# Shaping a Minibinder for Heme Oxygenase

A histidine is the landmark of this site: in heme oxygenases, it normally holds the heme iron. Our target is the heme oxygenase of Porticoccus, and our binder is a helical protein of 88 residues ending in a phenylalanine-rich tail.

Target sequence: MMSLPQATRMAPSTLLATLRDATRNEHTSLERHPLLHSLVSDQLVLQDYLGFLAALLAFYRQLEPQLERKLPVDCQREGYRYLSRSALLMADLDRLAGDLDTGQLPLLPLPDLSTADRVVGVLYVLEGATQGGRVIAPRVIRLLSECQLPRNKLPQNKLSQDEWALGGSDGVQYLQLFRHGEWQRLQRVLACVSRRSHSAGDVVAGATETFRCLGGYLDYYLAIKRY

Starting binder: MKKSKKSKSSKKDRKEYDEYLDKGMKLIIKLAAAKDPKEREKIREKLEELREEVAEMGSPVLQEYFQDLLEIANGIDDDDDDFFFFFF

Predicted structure:
Amino acid sequence: MMSLPQATRMAPSTLLATLRDATRNEHTSLERHPLLHSLVSDQLVLQDYLGFLAALLAFYRQLEPQLERKLPVDCQREGYRYLSRSALLMADLDRLAGDLDTGQLPLLPLPDLSTADRVVGVLYVLEGATQGGRVIAPRVIRLLSECQLPRNKLPQNKLSQDEWALGGSDGVQYLQLFRHGEWQRLQRVLACVSRRSHSAGDVVAGATETFRCLGGYLDYYLAIKRY
Amino acid sequence: MKKSKKSKSSKKDRKEYDEYLDKGMKLIIKLAAAKDPKEREKIREKLEELREEVAEMGSPVLQEYFQDLLEIANGIDDDDDDFFFFFF
């Protein structure tokens, strides 16, 4: 059956608008989470950044093996590549904390990856989250330039603003993922979904569950204060 | 009677750098919360002004930062009540 106008009613802009509307409450709740709010506050301290990294590492290490096996064919077709966050988060924590104990990870809920459209909804949240690095990374680089790091103690009084800022990719590899441009490729994946799917239901479910599961990991690490 | 110590010049540069980072971040947060298209356009115009200011300063990091912020701001659909802005 060739395409029918009514059977392909989702436009890419309509799907994106639907996702934004459906996840408004979850987004607002995460924006106010103490570990995330700290990243944009005047009171950003290293301990809060480490907690943020630890929470995300726990989430991504448990999600990524399943996620990577279940990437829809639309991703390959559109040139979208999932770049591992857990590898970058581990490298950042190792650089900043040294002998950080990442032993037992909590067994908290993860998004259901049972359909391709659900996986696209998960990816929407993960790639959208990467865009925050555009705002947050320079602030964290500034923070780190003032900290004594386990391996590398630069003479802080001799560095210009650009020297300490430009040399500071260590500890912020996760926050700089946005530079790989995968958000734009994911938007092409969303366009494929809008052409082939009857409804946004599974995409919305994947996105909503991702926001909620991230919140659960952030809550856990905030409560234990061991980061 | 000029202050010749490099450490004082570096502190002034760092303070000015921090001020621009804070201004840009607060504007993006305000833009994400704004519902009035006229308010959104005013915020975009302020971001452009700051980009021009940092270009005169010659700071590559600040120039890239404001270019990134403008890419976010110019990608916002003025008809959306919700701008998806991640802090994670």

All structures and binding effects here are computed predictions, not experimental findings. Each variant changes the baseline, the best binder so far, and only an improvement replaces it.

## 1. F86I and F88L

Problem: What happens when F86I and F88L make two tail rings aliphatic?

Solution: Predicted affinity holds about level. Ile86 gives up packing on target Val125, Gly128, Ala129 and Phe211, while Leu88 retains only target Leu36 and Ala129. Neither ring seems essential here.

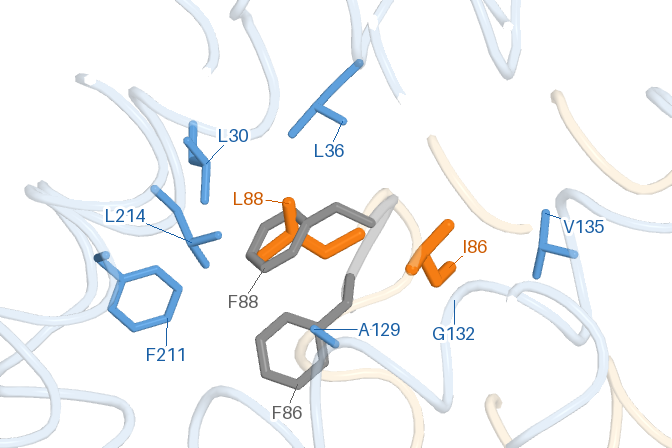
F86I and F88L near target Leu36, Ala129 and Phe211, with old side chains gray, new ones orange and target residues blue. Throughout, dashed lines are the polar contacts of just the one model drawn; the description keeps to bonds found in a majority of the models.

## 2. D82W and F86T

Problem: How does the tail fare with D82W and F86T?

Solution: The pair is predicted to be harmless, though no improvement. Trp82 loses the salt bridge to target Arg24, and Thr86 merely grazes target Glu31. New packing of binder Phe87 on target Leu36 may compensate.

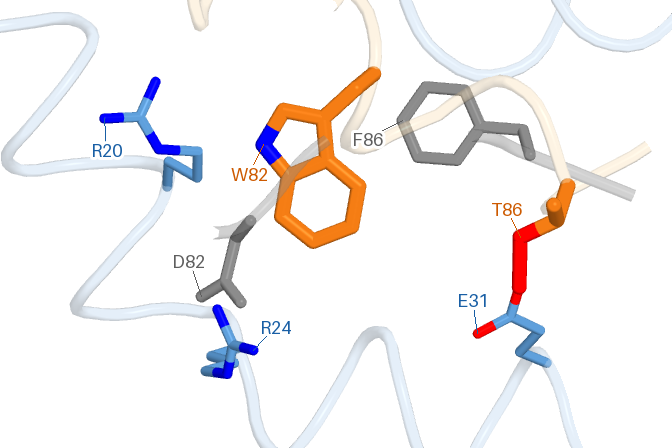
D82W and F86T near target Arg24 and Glu31, with the old binder overlaid on the new pose.

## 3. K35E and F86Y

Problem: K35E reverses a loop charge and F86Y adds a hydroxyl. What follows?

Solution: The calculation has no real preference. Tyr86 keeps the old ring's partners and adds target His27, while Glu35 scarcely reaches target Arg24.

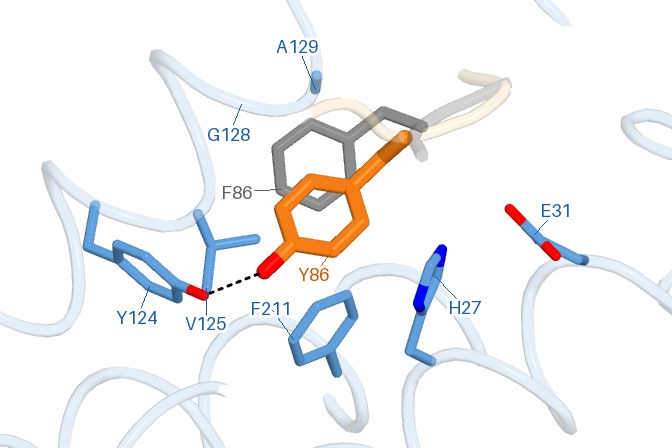
F86Y among target His27, Val125 and Phe211.

## 4. R14F and F87L

Problem: What about R14F in helix 1, with F87L in the tail?

Solution: Predicted affinity rises, and this becomes the baseline. Binder Arg14 sits near another positive charge, target Arg142; Phe14 keeps that packing, presumably without the repulsion, and adds target Gln161 and Trp164. Leu87 retains target Glu31 and Val40, gaining a backbone hydrogen bond to the former. Either change could be responsible.

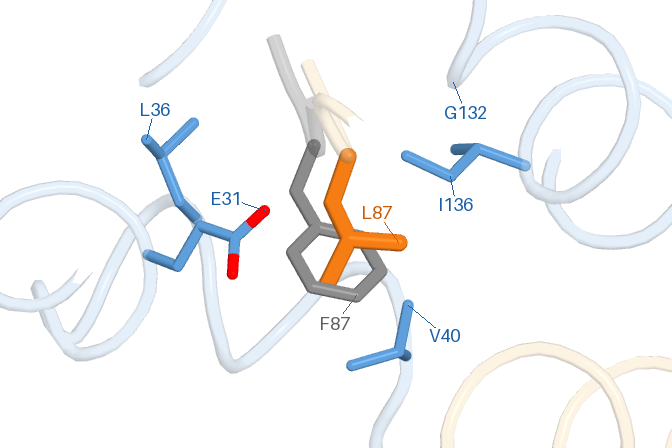
F87L beside target Glu31 and Val40.

## 5. F84W and L87Q

Problem: Suppose F84W enlarges one tail residue and L87Q makes another polar?

Solution: The variant is inferior by the score. The binder shifts: Trp84 leaves target Arg20 for the pocket around His27 and Phe211, and Gln87 leaves target Glu31 and Val40 for Thr130, Tyr174 and Leu175. New contacts need not mean a better fit.

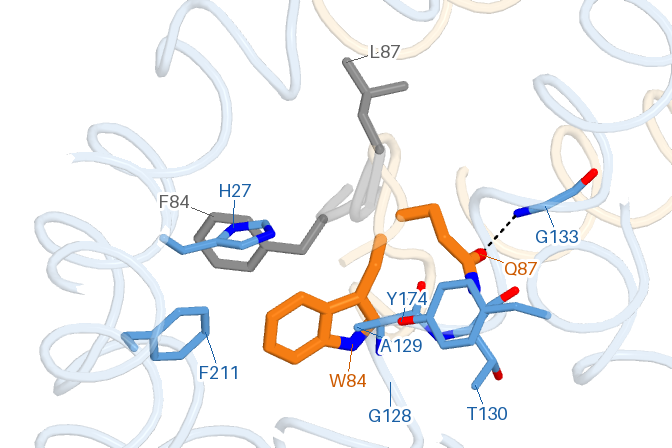
F84W and L87Q near target His27, Tyr174 and Phe211, with the old binder overlaid on the new pose.

## 6. P60I and D68E

Problem: How does helix 3 take P60I and D68E?

Solution: The calculation disfavors them. Binder position 60 only brushes target Asp162 either way. Glu68 still pairs with target Arg134 but loses its packing there and the salt bridge to target Arg179, so length may matter alongside charge.

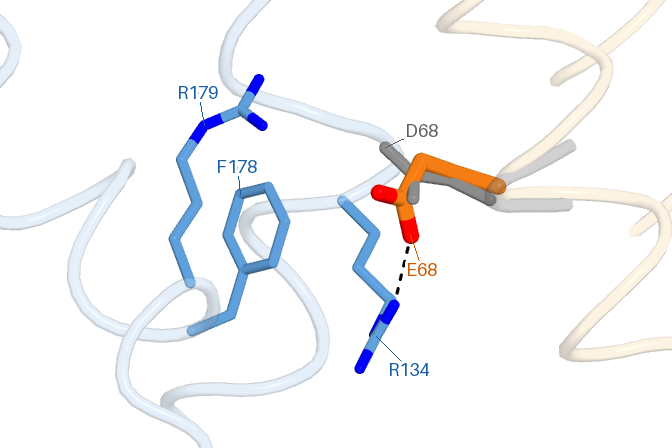
D68E beside target Arg134 and Arg179.

## 7. F84V and F86M

Problem: F84V and F86M trade tail rings for a branched and a flexible chain. Which way does this go?

Solution: Predicted affinity rises sharply, giving a new baseline. Val84 keeps target Arg20 and adds Leu16 and Trp183. Where Phe86 only skims the surface in the outgoing baseline, Met86 nestles against target His27, Tyr124, Gly128, Ala129 and Phe211, its backbone hydrogen-bonding to that of Gly132. Together, the slimmer side chains probably seat the tail better.

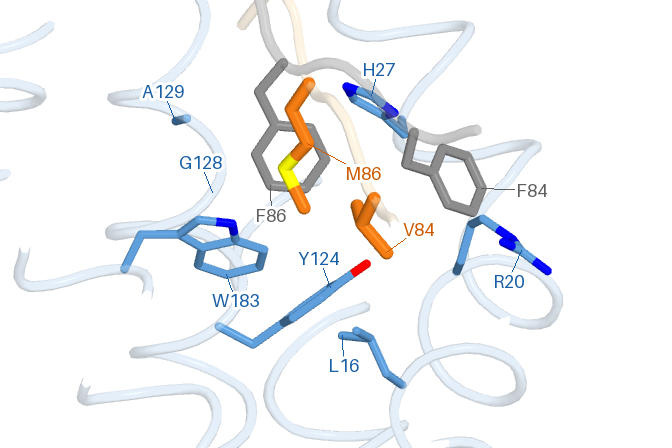
F84V and F86M among target Leu16, His27, Tyr124 and Trp183.

## 8. D13K and F14A

Problem: What do D13K and F14A do to helix 1?

Solution: They are predicted to be harmful. Lys13 loses a backbone hydrogen bond to target Gln161, and Ala14 seems too short to reach target Arg142, Gln161 or Trp164.

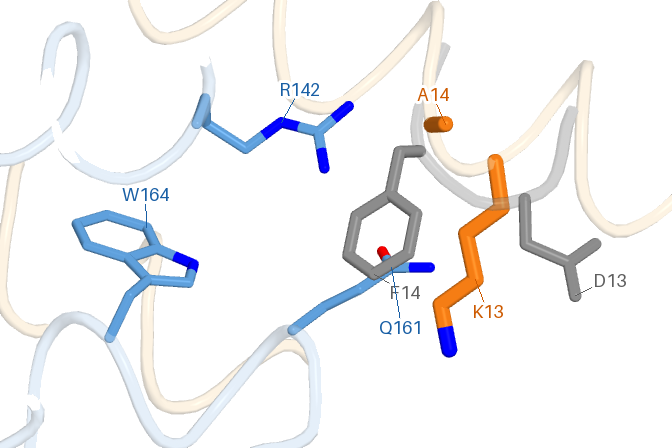
D13K and F14A near target Arg142, Gln161 and Trp164.

## 9. L21Y and D68Q

Problem: Where do L21Y in helix 1 and D68Q in helix 3 lead?

Solution: Predicted affinity falls steeply. In the baseline, Leu21 rests on target Pro138 and Asp68 pairs with target Arg134. Crowding or lost charge could be responsible, but the variant cannot be placed reliably enough to tell.

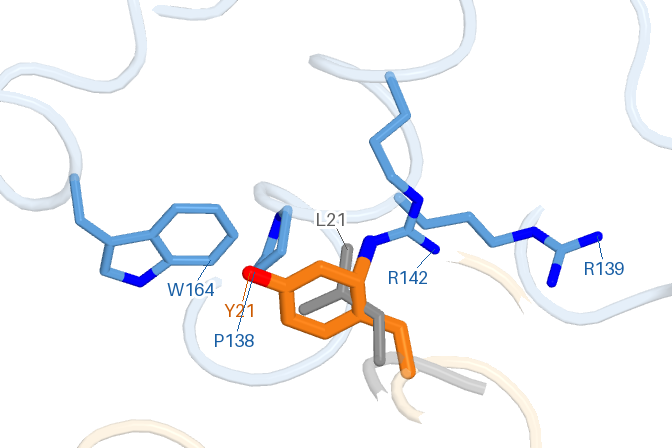
L21Y near target Pro138, Arg139 and Arg142.

## 10. L87Y and F88I

Problem: How does the tail's tip respond to L87Y and F88I?

Solution: The pair is strongly disfavored by the calculation. Both residues find packing in a shifted pose, Tyr87 on target Glu31 and Val40, Ile88 around target Leu36. However, their backbone hydrogen bonds to target His27 and Glu31 disappear, which may unseat the tail.

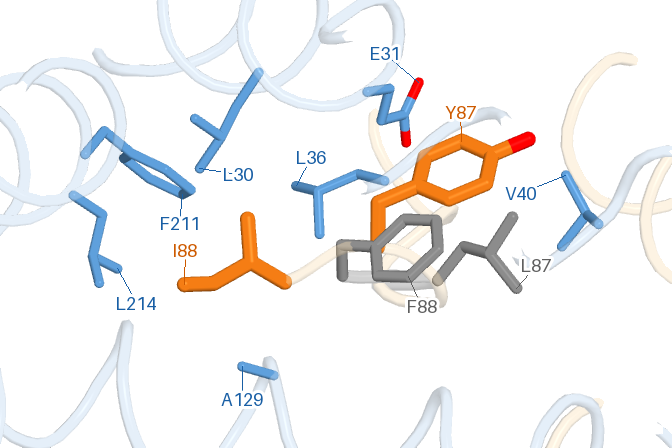
L87Y and F88I near target Glu31, Leu36 and Val40.

## 11. Y17H and P60S

Problem: What comes of Y17H in helix 1 and P60S in helix 3?

Solution: Predicted affinity hardly moves. His17 keeps target Gln161 but loses Arg142, while Ser60 gains a hydrogen bond to target Asp162. Gains and losses may cancel.

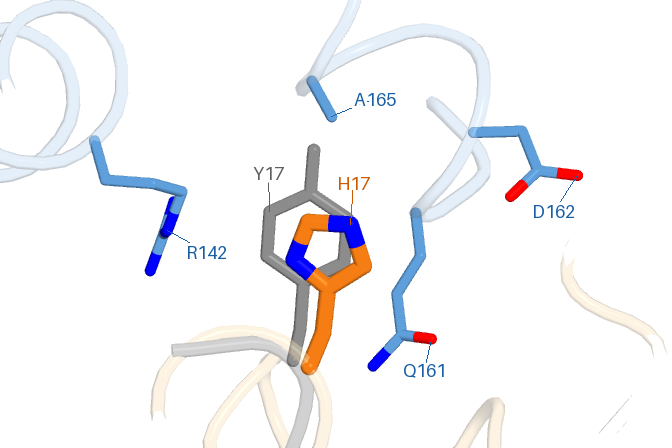
Y17H beside target Arg142 and Gln161.

## 12. Y65Q and F83H

Problem: What if Y65Q in helix 3 accompanies F83H in the tail?

Solution: The result is far inferior by the score. Baseline Tyr65 covers target Val135 and Pro138, and Phe83 makes a backbone hydrogen bond to target Arg20. Glutamine may suit the nonpolar patch poorly, though no dependable pose emerges to check.

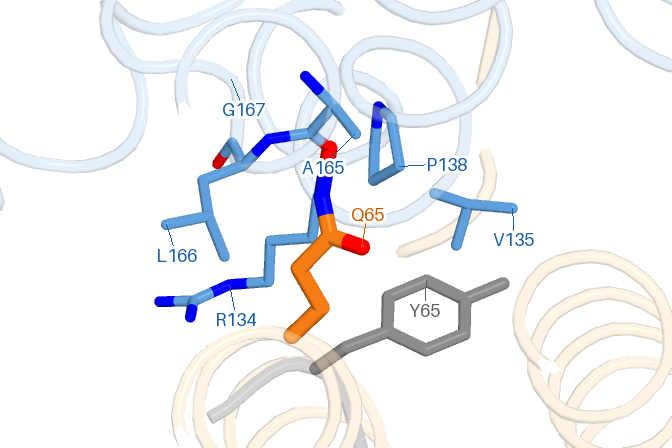
Y65Q near target Val135 and Pro138.

## 13. S59Y and D68Y

Problem: S59Y and D68Y put rings in a loop and helix 3. With what effect?

Solution: They are predicted to be very harmful. Ser59's hydrogen bond to target Asp162 and Asp68's salt bridge to target Arg134 vanish. The binder moves, its new tyrosines meeting the target's Glu68 and Leu83, which suggests the small polar residues help position it.

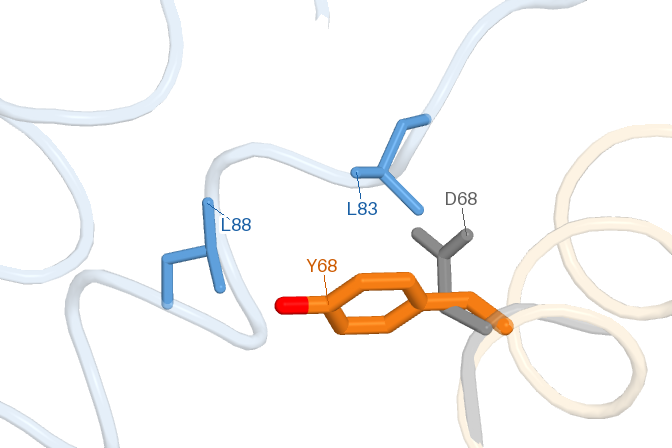
D68Y near target Leu83 and Leu88, with the old binder overlaid on the new pose.

## 14. I29Q and F85M

Problem: How do I29Q in helix 1 and F85M in the tail compare with the baseline?

Solution: A large fall in predicted affinity follows. Gln29 lets go of target Val40, and Met85 exchanges packing on target Gln131 and Gly132 for a backbone hydrogen bond to His27, apparently too little compensation.

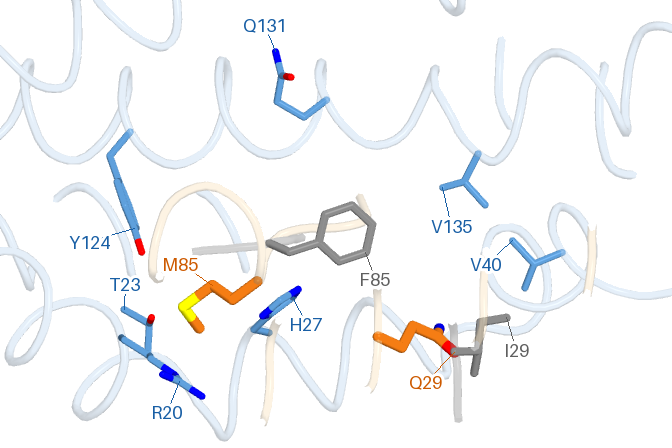
I29Q and F85M with target His27, Val40 and Gln131.

## 15. Y17F and M86F

Problem: Y17F removes a helix 1 hydroxyl and M86F restores a tail ring. What do you expect?

Solution: The calculation heavily disfavors this variant. Phe17 loses target Gln161. Phe86 keeps methionine's contacts, but binder Leu87 and Phe88 lose backbone hydrogen bonds to target Glu31 and His27, respectively. The ring may disturb its neighbors in this tail arrangement, though neither change is isolated.

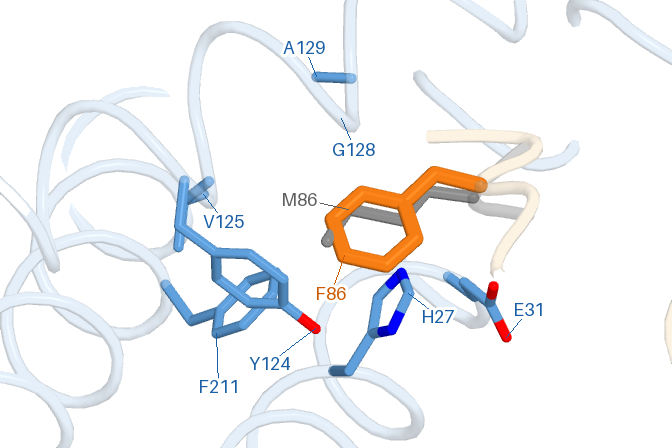
M86F among target His27, Tyr124 and Phe211.

## 16. F83L and L87E

Problem: What results when F83L trims a tail side chain and L87E adds a charge?

Solution: Predicted affinity drops sharply. The pose shifts, Leu83 loses the backbone hydrogen bond to target Arg20, and Glu87 abandons target Glu31, Val135 and Ile136. A carboxylate probably suits that acidic and nonpolar neighborhood badly.

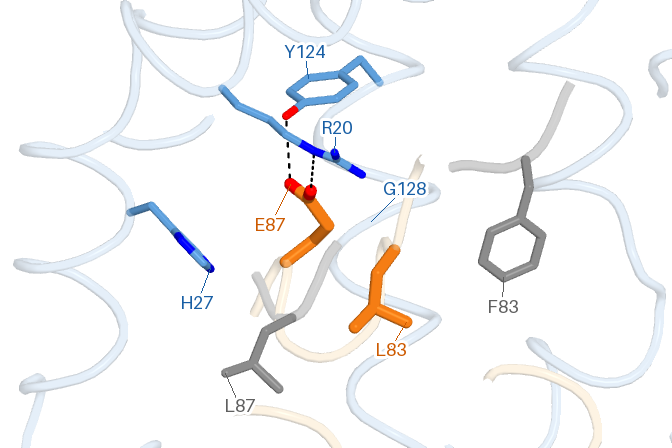
F83L and L87E near target Arg20 and His27, with the old binder overlaid on the new pose.

## What the predictions favor

The best design is variant 7, carrying R14F, F84V, F86M and F87L. It is far superior to the start by the score, with a confidently modelled interface.

Final binder: MKKSKKSKSSKKDFKEYDEYLDKGMKLIIKLAAAKDPKEREKIREKLEELREEVAEMGSPVLQEYFQDLLEIANGIDDDDDDFVFMLF

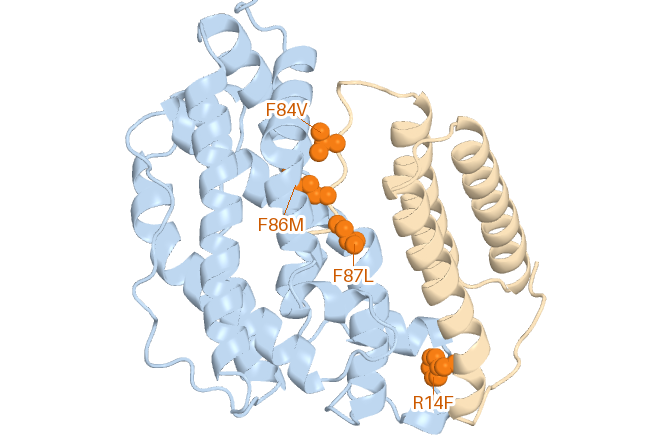
The final complex, with the target pale blue, the binder pale orange and changed side chains as orange spheres.

In the binder's tail, the predictions favor moderately sized nonpolar side chains: Val84 against target Leu16 and Trp183, Met86 between target His27 and Phe211, and Leu87 on target Val135 and Ile136. Binder Phe85 and Phe88 add aromatic packing, and the tail's backbone supplies hydrogen bonds.

Along the helices, they favor aromatic Phe14 by target Arg142 and Trp164, Tyr65 and Leu21 over target Pro138, Ile29 on target Val40, and short, acidic Asp68 facing target Arg134.

Because the changes come in pairs, each preference is an inference. The calculations argue against arginine or alanine at binder position 14, polar side chains at 29 or 87, tryptophan at 84, and replacing Tyr65 or Asp68.